Shaping a minibinder against a MazF family protein

The target is a bacterial protein annotated as a MazF family transcriptional regulator. Its site spans strands, helices and loops, with a mixture of nonpolar, polar and charged side chains.

Target sequence: MRRGEVYRTRERVSERGGKPGFYVVVSRTFVAEHEDVSTVVCAPVYGEVLGLTTEVVLGPEDGLPRTSAIRCDFLTLMFKTKLTHFVSTLSATKLAQLNRALAHALELPLGPGSIAPFR

Starting binder, a helical chain of 73 residues: MSNREFFKRIASSKYKGFSTETLEKVLEGVQKAREILEEKVIKNEGKISEEILDGMIFLFKMALLIRMQLEQQ

Predicted structure:
């Protein structure tokens, strides 16, 4: 489990009214891989694209059934065990978009073109 | 058990026994740590490193758990 990996939940989660959903891991790889840490920070994926600077548009190239958006304004803490189905790993381009969207959602004072994919 | 109920138990495991005043002071420290990271971004011409982003996500998790414990007290 690494930052930029997309998972689907098999079970319903209360944050989405009990429906299965897609989530992107945003915790750094060390935390996400550590067996003594049972939780990870994720950004949910929604089917509606609002066009926000805090969103990343995903589609079939990312393993989603249709055009969707990572919604970084709704960062949540997830049990690693709820992320049951690996879907895909974001491309370097999408990972850079994710890092920029996260910075906006966390209200960091960005400069133009300042973020690259992190590993 | 819901994710919220489980995270309340994690917050209690970490922070139960701390006074409300102490938890509020720790939360103030979290906000000050965020401001330090924001200043580093400004000094770096608005460029954000992986370390800064990781730090902000960690502070988000810490603040979440502290606020959950404060709700229970």
């Amino acid at each position: 489990m690494r930052r930029g990996e997309v998972y689907r939940t098999r079970e319903r989660v209360s944050e989405r009214g009990g429906k299965p959903g897609f989530y992107v891991v945003v915790s750094r790889t060390f935390v996400a891989e550590h067996e003594d840490v049972s939780t990870v920070v994720c950004a949910p994926v929604y089917g509606e694209v609002l066009g926000l600077t805090t969103e990343v548009v995903l589609g079939p190239e990312d393993g989603l059934p249709r055009t969707s958006a990572i919604r970084c304004d709704f960062l949540t803490l997830m049990f690693k065990t709820k992320l049951t189905h690996f879907v895909s790993t974001l491309s370097a381009t999408k990972l850079a978009q994710l890092n920029r969207a996260l910075a906006h959602a966390l209200e960091l004072p960005l400069g133009p073109g300042s973020i690259a994919p992190f590993r | 058990m819901s994710n919220r109920e489980f995270f309340k138990r994690i917050a209690s495991s970490k922070y139960k026994g701390f006074s409300t005043e102490t938890l509020e002071k720790v939360l103030e420290g979290v906000q000050k740590a965020r401001e330090i990271l924001e200043e580093k971004v400004i000094k770096n011409e608005g460029k954000i490193s992986e370390e800064i982003l990781d730090g902000m996500i960690f502070l988000f998790k810490m603040a979440l758990l502290i606020r959950m414990q404060l709700e229970q007290q």

All structures and binding effects described here come from computational prediction rather than measurement. Each design is built from and compared with the parent sequence, meaning the best binder so far.

What does F6Y/L53P/I57M do to the starting binder?

Prediction: The combination is predicted to impair binding. Neither binder can be placed reliably on the target, so contacts offer no explanation. Y6 adds a hydroxyl in binder helix 1, while P53 and M57 fall in helix 3. Proline tends to disrupt helices, but its effect is not isolated here.

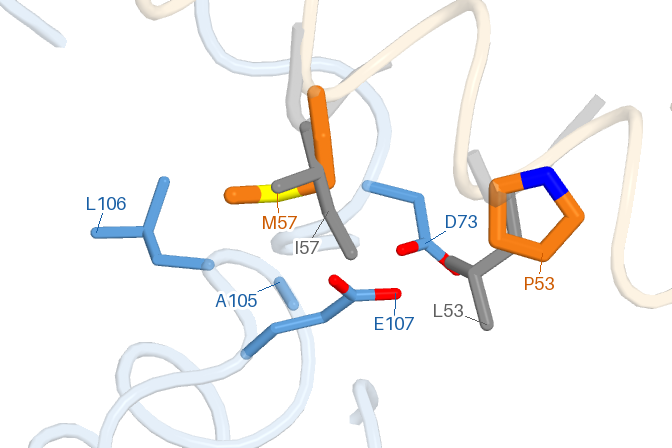
L53P and I57M with target D73, A105, L106 and E107, showing old side chains in gray, new ones in orange and target residues in blue. Only one of the repeated predictions is pictured each time, with dashes for its possible hydrogen bonds; the description keeps to bonds found in a majority of the models.

How does D54A, in binder helix 3, fare?

Prediction: This substitution is predicted to impair binding. It exchanges a negatively charged side chain for a methyl group. The binder's placement is uncertain with either residue, leaving the cause open, and the starting binder remains the parent sequence.

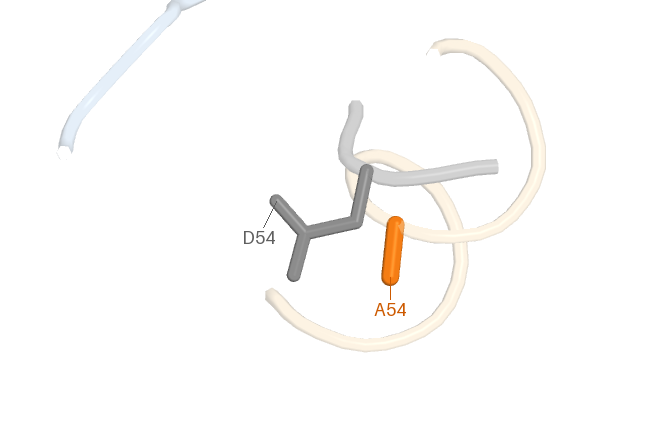
D54A, with no target residue near enough to be drawn.

What follows from F6M/I10L/I42R?

Prediction: Together these are predicted to improve binding, and the design becomes the parent sequence. The binder now takes a defined position on the target. In helix 1, the flexible, nonpolar M6 rests against target F79, while L10 grazes target S38 and T39. In helix 2, R42 lies against target P109, plausibly using the hydrocarbon part of its long side chain. No single substitution can take the credit.

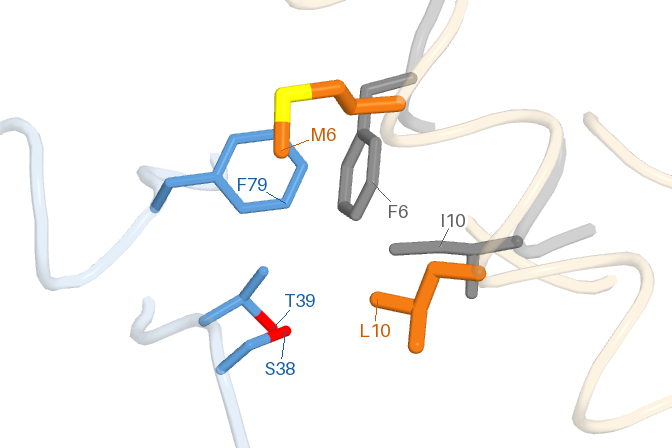
F6M and I10L with target S38, T39 and F79.

What happens with I57W in helix 3?

Prediction: It is predicted to impair binding severely. Binder I57 nestles against target V26 and V41, a good chemical match for a branched aliphatic residue. With tryptophan, no dependable bound arrangement emerges, which suggests that the indole is too bulky for this space.

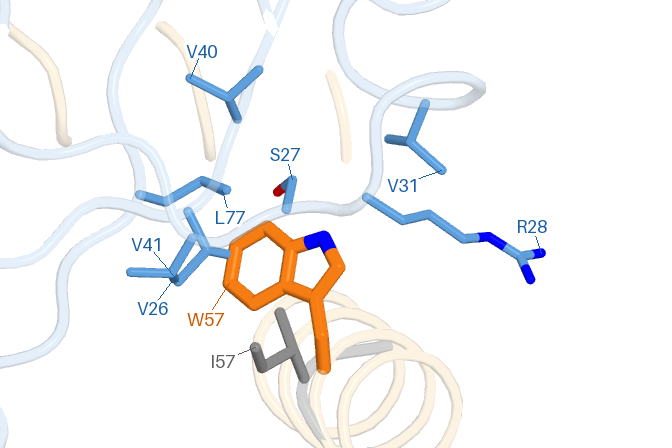
I57W with target V26, R28, V41, L77 and their neighbors.

How does R42N in helix 2 compare with the parent sequence?

Prediction: Asparagine is predicted to impair binding. R42 leans on target P109, whereas the N42 design has no clear placement. A short, polar amide probably lacks the reach and hydrocarbon surface that arginine offers the proline ring.

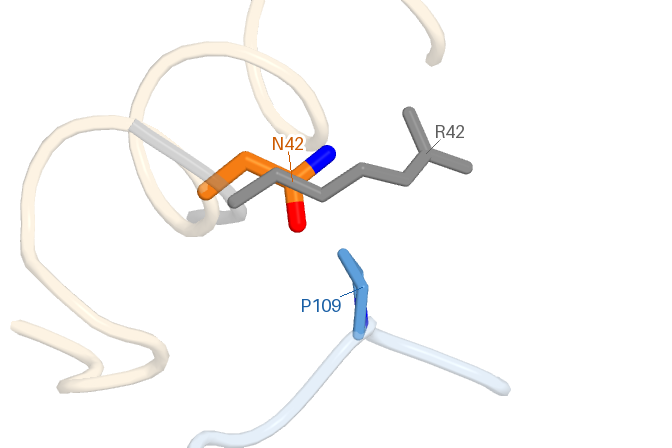
R42N beside target P109.

What is the effect of F7Y/R42K/M56F, one substitution in each helix?

Prediction: This set is predicted to impair binding greatly. In the parent sequence, F7 covers target L77, M78 and F79, R42 meets target P109, and M56 sits against target L106 and L108. The new design cannot be positioned with confidence. A hydroxyl at position 7 or a rigid ring at 56 could suit these nonpolar surfaces poorly, but neither effect can be separated from that of the lysine.

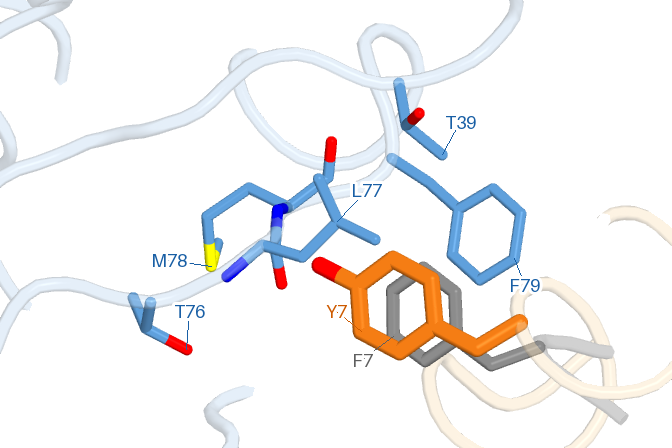
F7Y with target T39, T76, L77, M78 and F79.

Where does R34L/R42M/K47T lead?

Prediction: The trio is predicted to impair binding sharply. In helix 2 of the parent sequence, R34 donates a hydrogen bond to the backbone of target L106 and R42 contacts target P109, while the binder's loop residue K47 only brushes target S114. All three positions lose their positive charge, and the binding geometry becomes uncertain. Leucine cannot make the side-chain hydrogen bond, which may be part of the cost.

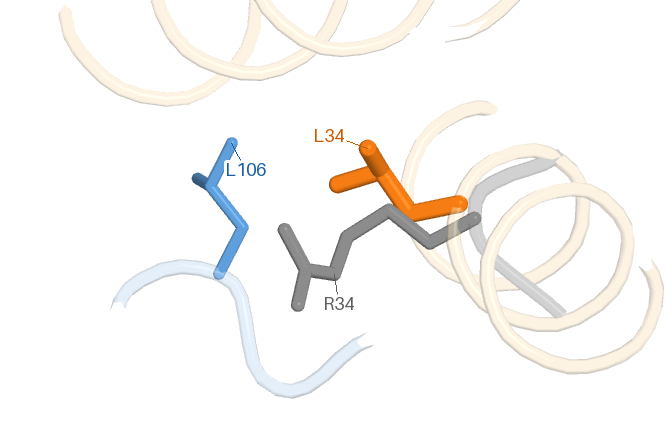
R34L beside target L106.

What does S49V do in the binder loop before helix 3?

Prediction: Valine here is predicted to impair binding strongly. S49 makes only glancing contact with target F118, so the contacts do not explain why the V49 design loses its defined position. Serine just ahead of a helix often caps it with a hydrogen bond, so the cause might lie in the binder's own structure.

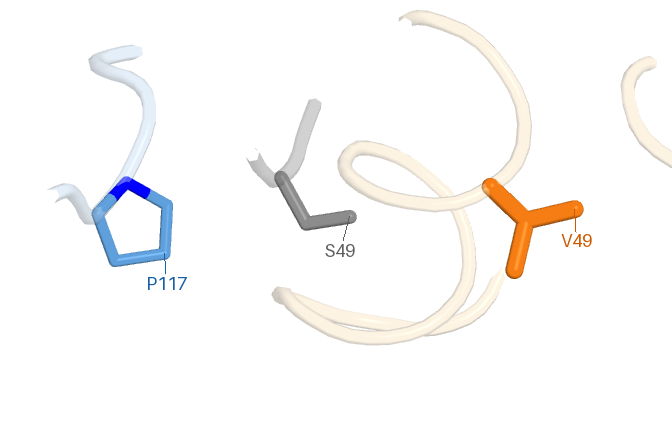
S49V near target P117.

How does the binder respond to D54E?

Prediction: The substitution is predicted to impair binding by a wide margin. In the parent sequence, D54 forms a salt bridge with target R3 and lies against target R28. Glutamate keeps the charge but adds a methylene group, and no reliable complex results. The position of the carboxylate among these arginines seems to matter as well as its charge.

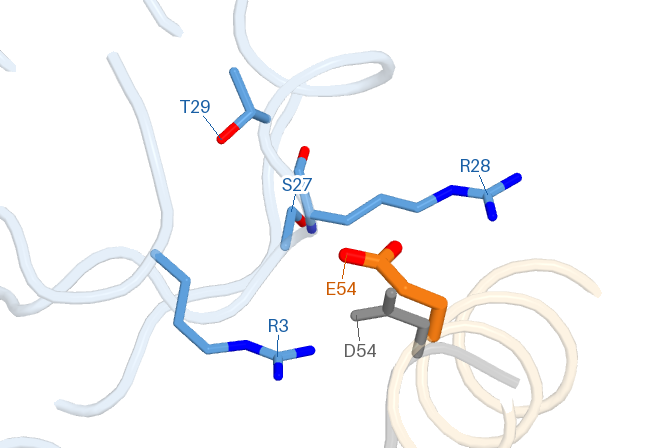
D54E with target R3, S27, R28 and T29.

What comes of the charge reversal E38K in helix 2?

Prediction: It is predicted to improve binding greatly, and K38 joins the parent sequence. E38 rests against target P109. Lysine keeps that contact, extends along target E107 and forms a salt bridge with it. Binder R34, a helical turn away, also gains a salt bridge to E107. The likely reason for the gain is that an acid near the target's glutamate gives way to a complementary positive charge.

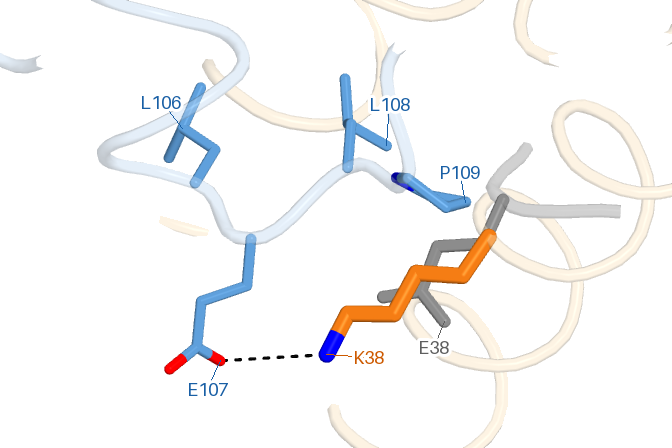
E38K with target L106, E107, L108 and P109.

How does R34Y/S49W/L65I fare?

Prediction: These substitutions are predicted to impair binding severely, and the binder's placement becomes unclear. Tyrosine cannot reproduce the salt bridge from R34 to target E107, and may also miss its hydrogen bond to the backbone of target L106. Tryptophan puts bulk where S49 skims target F118, and isoleucine changes the branching where L65, in helix 3, meets target L77. Any of them could contribute.

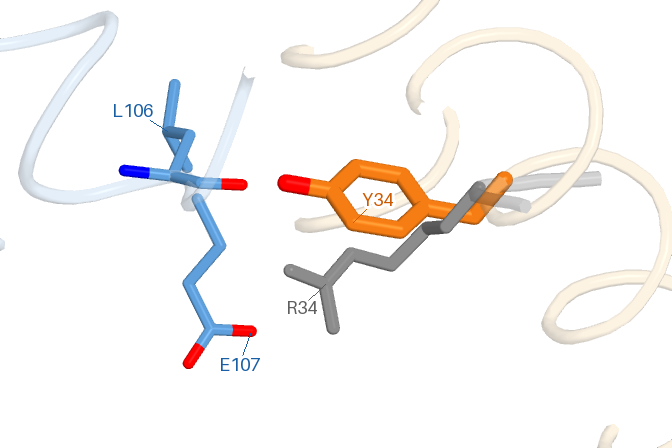
R34Y with target L106 and E107.

What does M56L change in helix 3?

Prediction: Leucine is predicted to impair binding strongly. M56 touches both L106 and L108 of the target, but L56 reaches only L106. Elsewhere, binder R34 loses its salt bridge to target E107, K38 its contact with target P109, and I48 its contact with target L110. Methionine's long, unbranched chain may help seat this whole stretch of the target against the binder.

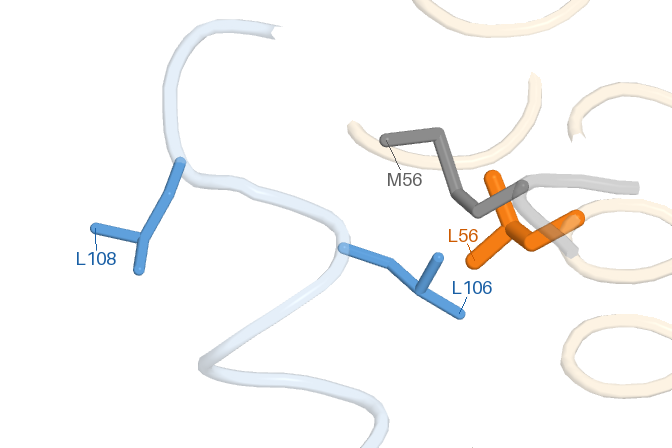
M56L with target L106 and L108.

What is the result of L53F, a turn earlier in the same helix?

Prediction: This design is predicted to impair binding sharply. Binder L53 fits against target N99, L102 and F118. Phenylalanine keeps those partners and also reaches target R3, A103 and L108. Touching more of the target need not mean fitting it better, and the larger ring may crowd the pocket.

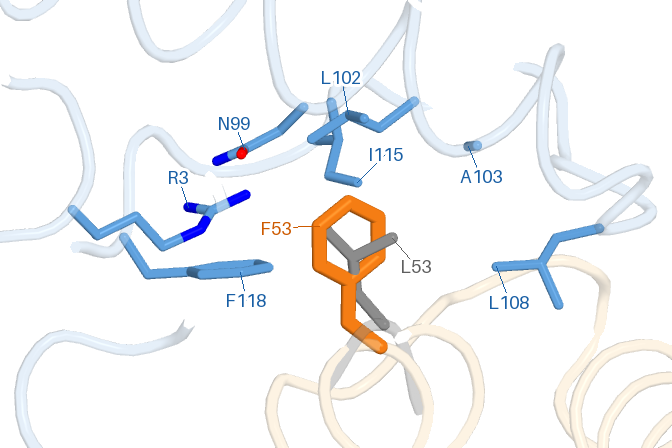
L53F with target R3, N99, L102, A103, L108, I115 and F118.

What does R34I do on its own?

Prediction: It is predicted to impair binding. Binder R34 hydrogen bonds to the backbone of target L106 and pairs with target E107, whereas I34 makes no lasting contact with the target. Losing these polar links is the probable cause, since isoleucine's side chain has neither a charge nor a hydrogen bond donor.

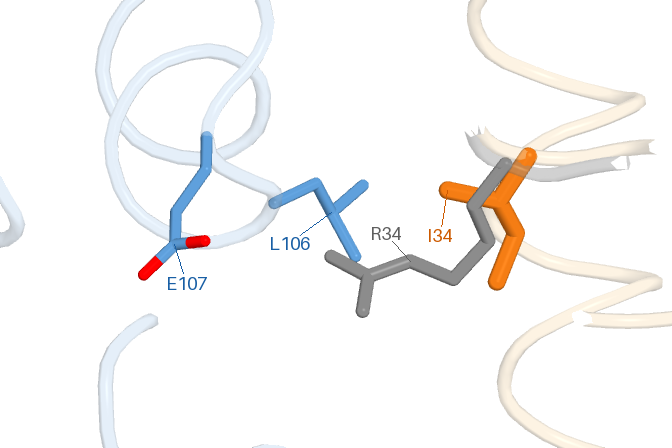
R34I with target L106 and E107.

How does M6L/S49Y/I52L compare?

Prediction: The combination is predicted to impair binding greatly, and it yields no well-defined complex. Leucines reshape the nonpolar side chains where M6 meets target F79 and where I52, in helix 3, meets target L108. Tyrosine replaces the small S49 near target F118. The earlier S49V result makes position 49 a suspect, though this design cannot single it out.

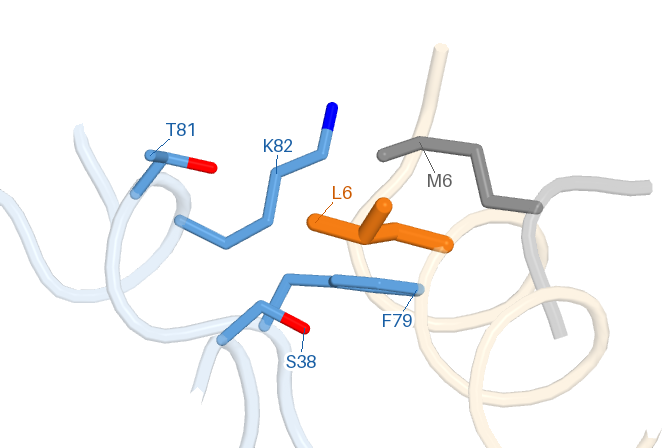
M6L with target S38, F79, T81 and K82.

What happens with L53H?

Prediction: Histidine is predicted to impair binding severely. Where leucine settles among target N99, L102 and F118, the H53 design finds no trustworthy placement. A flat, polar imidazole is probably a poor match for this largely nonpolar pocket.

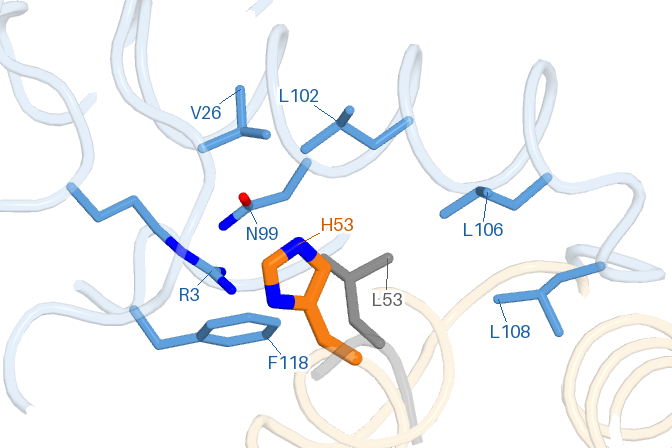
L53H with target N99, L102, F118 and surrounding residues.

And how does L53V fare?

Prediction: Valine is predicted to impair binding strongly. It keeps the contact with target F118 but loses target N99 and L102, apparently being too short to fill the pocket. Taken with phenylalanine and histidine, this suggests that position 53 depends on leucine's size and shape as well as its nonpolar character.

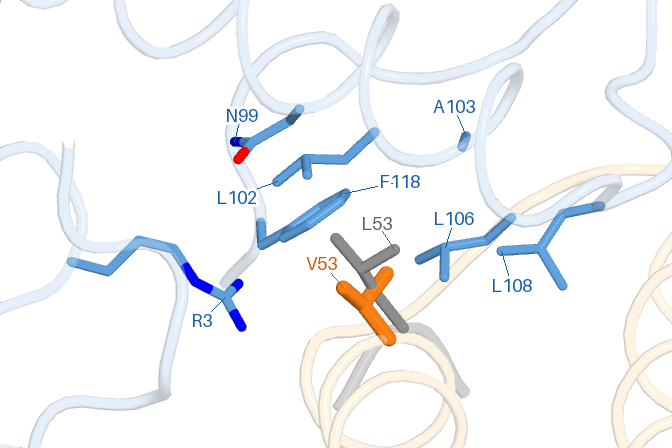
L53V with target N99, L102, F118 and their neighbors.

What is the effect of F7L in helix 1?

Prediction: This substitution is predicted to improve binding and is carried forward. F7 contacts target L77, M78 and F79, and L7 retains L77 and F79. Binder N3 now lies against target M78 and hydrogen bonds to the backbone of target L77, while binder M1 gains a backbone hydrogen bond with target K82. The smaller side chain may let the binder's N-terminus settle closer to the target strand.

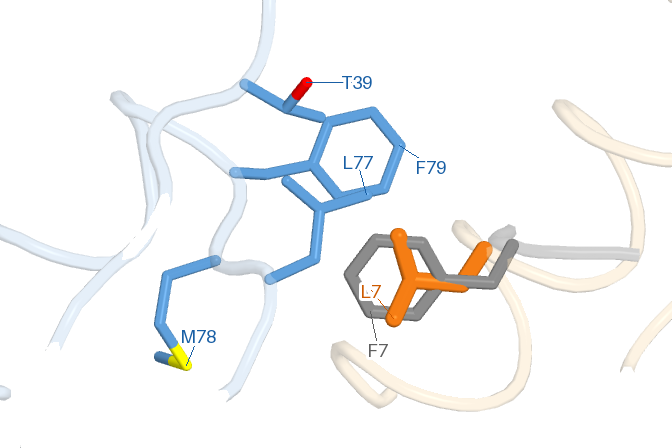
F7L with target T39, L77, M78 and F79.

The best design overall carries F6M/F7L/I10L/E38K/I42R. These substitutions are predicted to improve binding greatly over the starting binder, and the interface is modelled with confidence.

Final sequence: MSNREMLKRLASSKYKGFSTETLEKVLEGVQKAREILKEKVRKNEGKISEEILDGMIFLFKMALLIRMQLEQQ

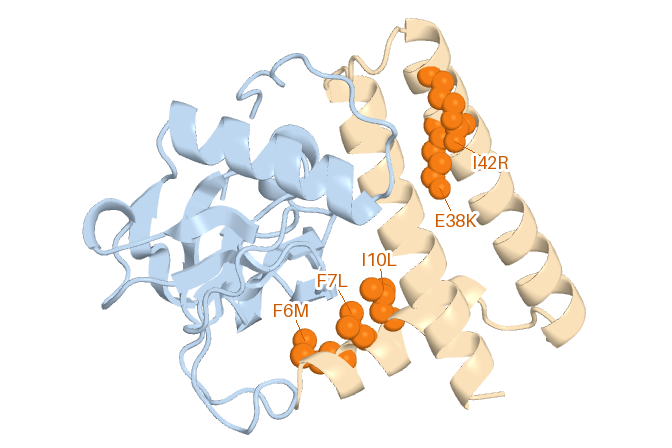
The whole final complex, with the target in pale blue, the binder in pale orange and the side chains that differ from the start as orange spheres.

Against this target, the predictions favor a closely fitted nonpolar face on binder helix 3: leucine at 53 against target N99, L102 and F118, methionine at 56 across target L106 and L108, and isoleucine at 57 on target V26 and V41. Aspartate is preferred at 54, beside target R3 and R28, and it pairs with R28 in the final model. Binder F60, K61, L64 and L65 extend this face over the target's strands, although none is tested alone.

On helix 2, they favor long, positive side chains at 34 and 38 to meet target E107, and arginine over asparagine at 42 against target P109. On helix 1, they favor leucine over phenylalanine at 7, which joins M6 and L10 around target F79 while binder N3 hydrogen bonds to the strand's backbone. They also favor keeping serine at loop position 49. They argue against an acid at 38, a nonpolar residue at 34, a ring or a shorter side chain at 53, tryptophan at 57, and even the conservative-looking D54E and M56L.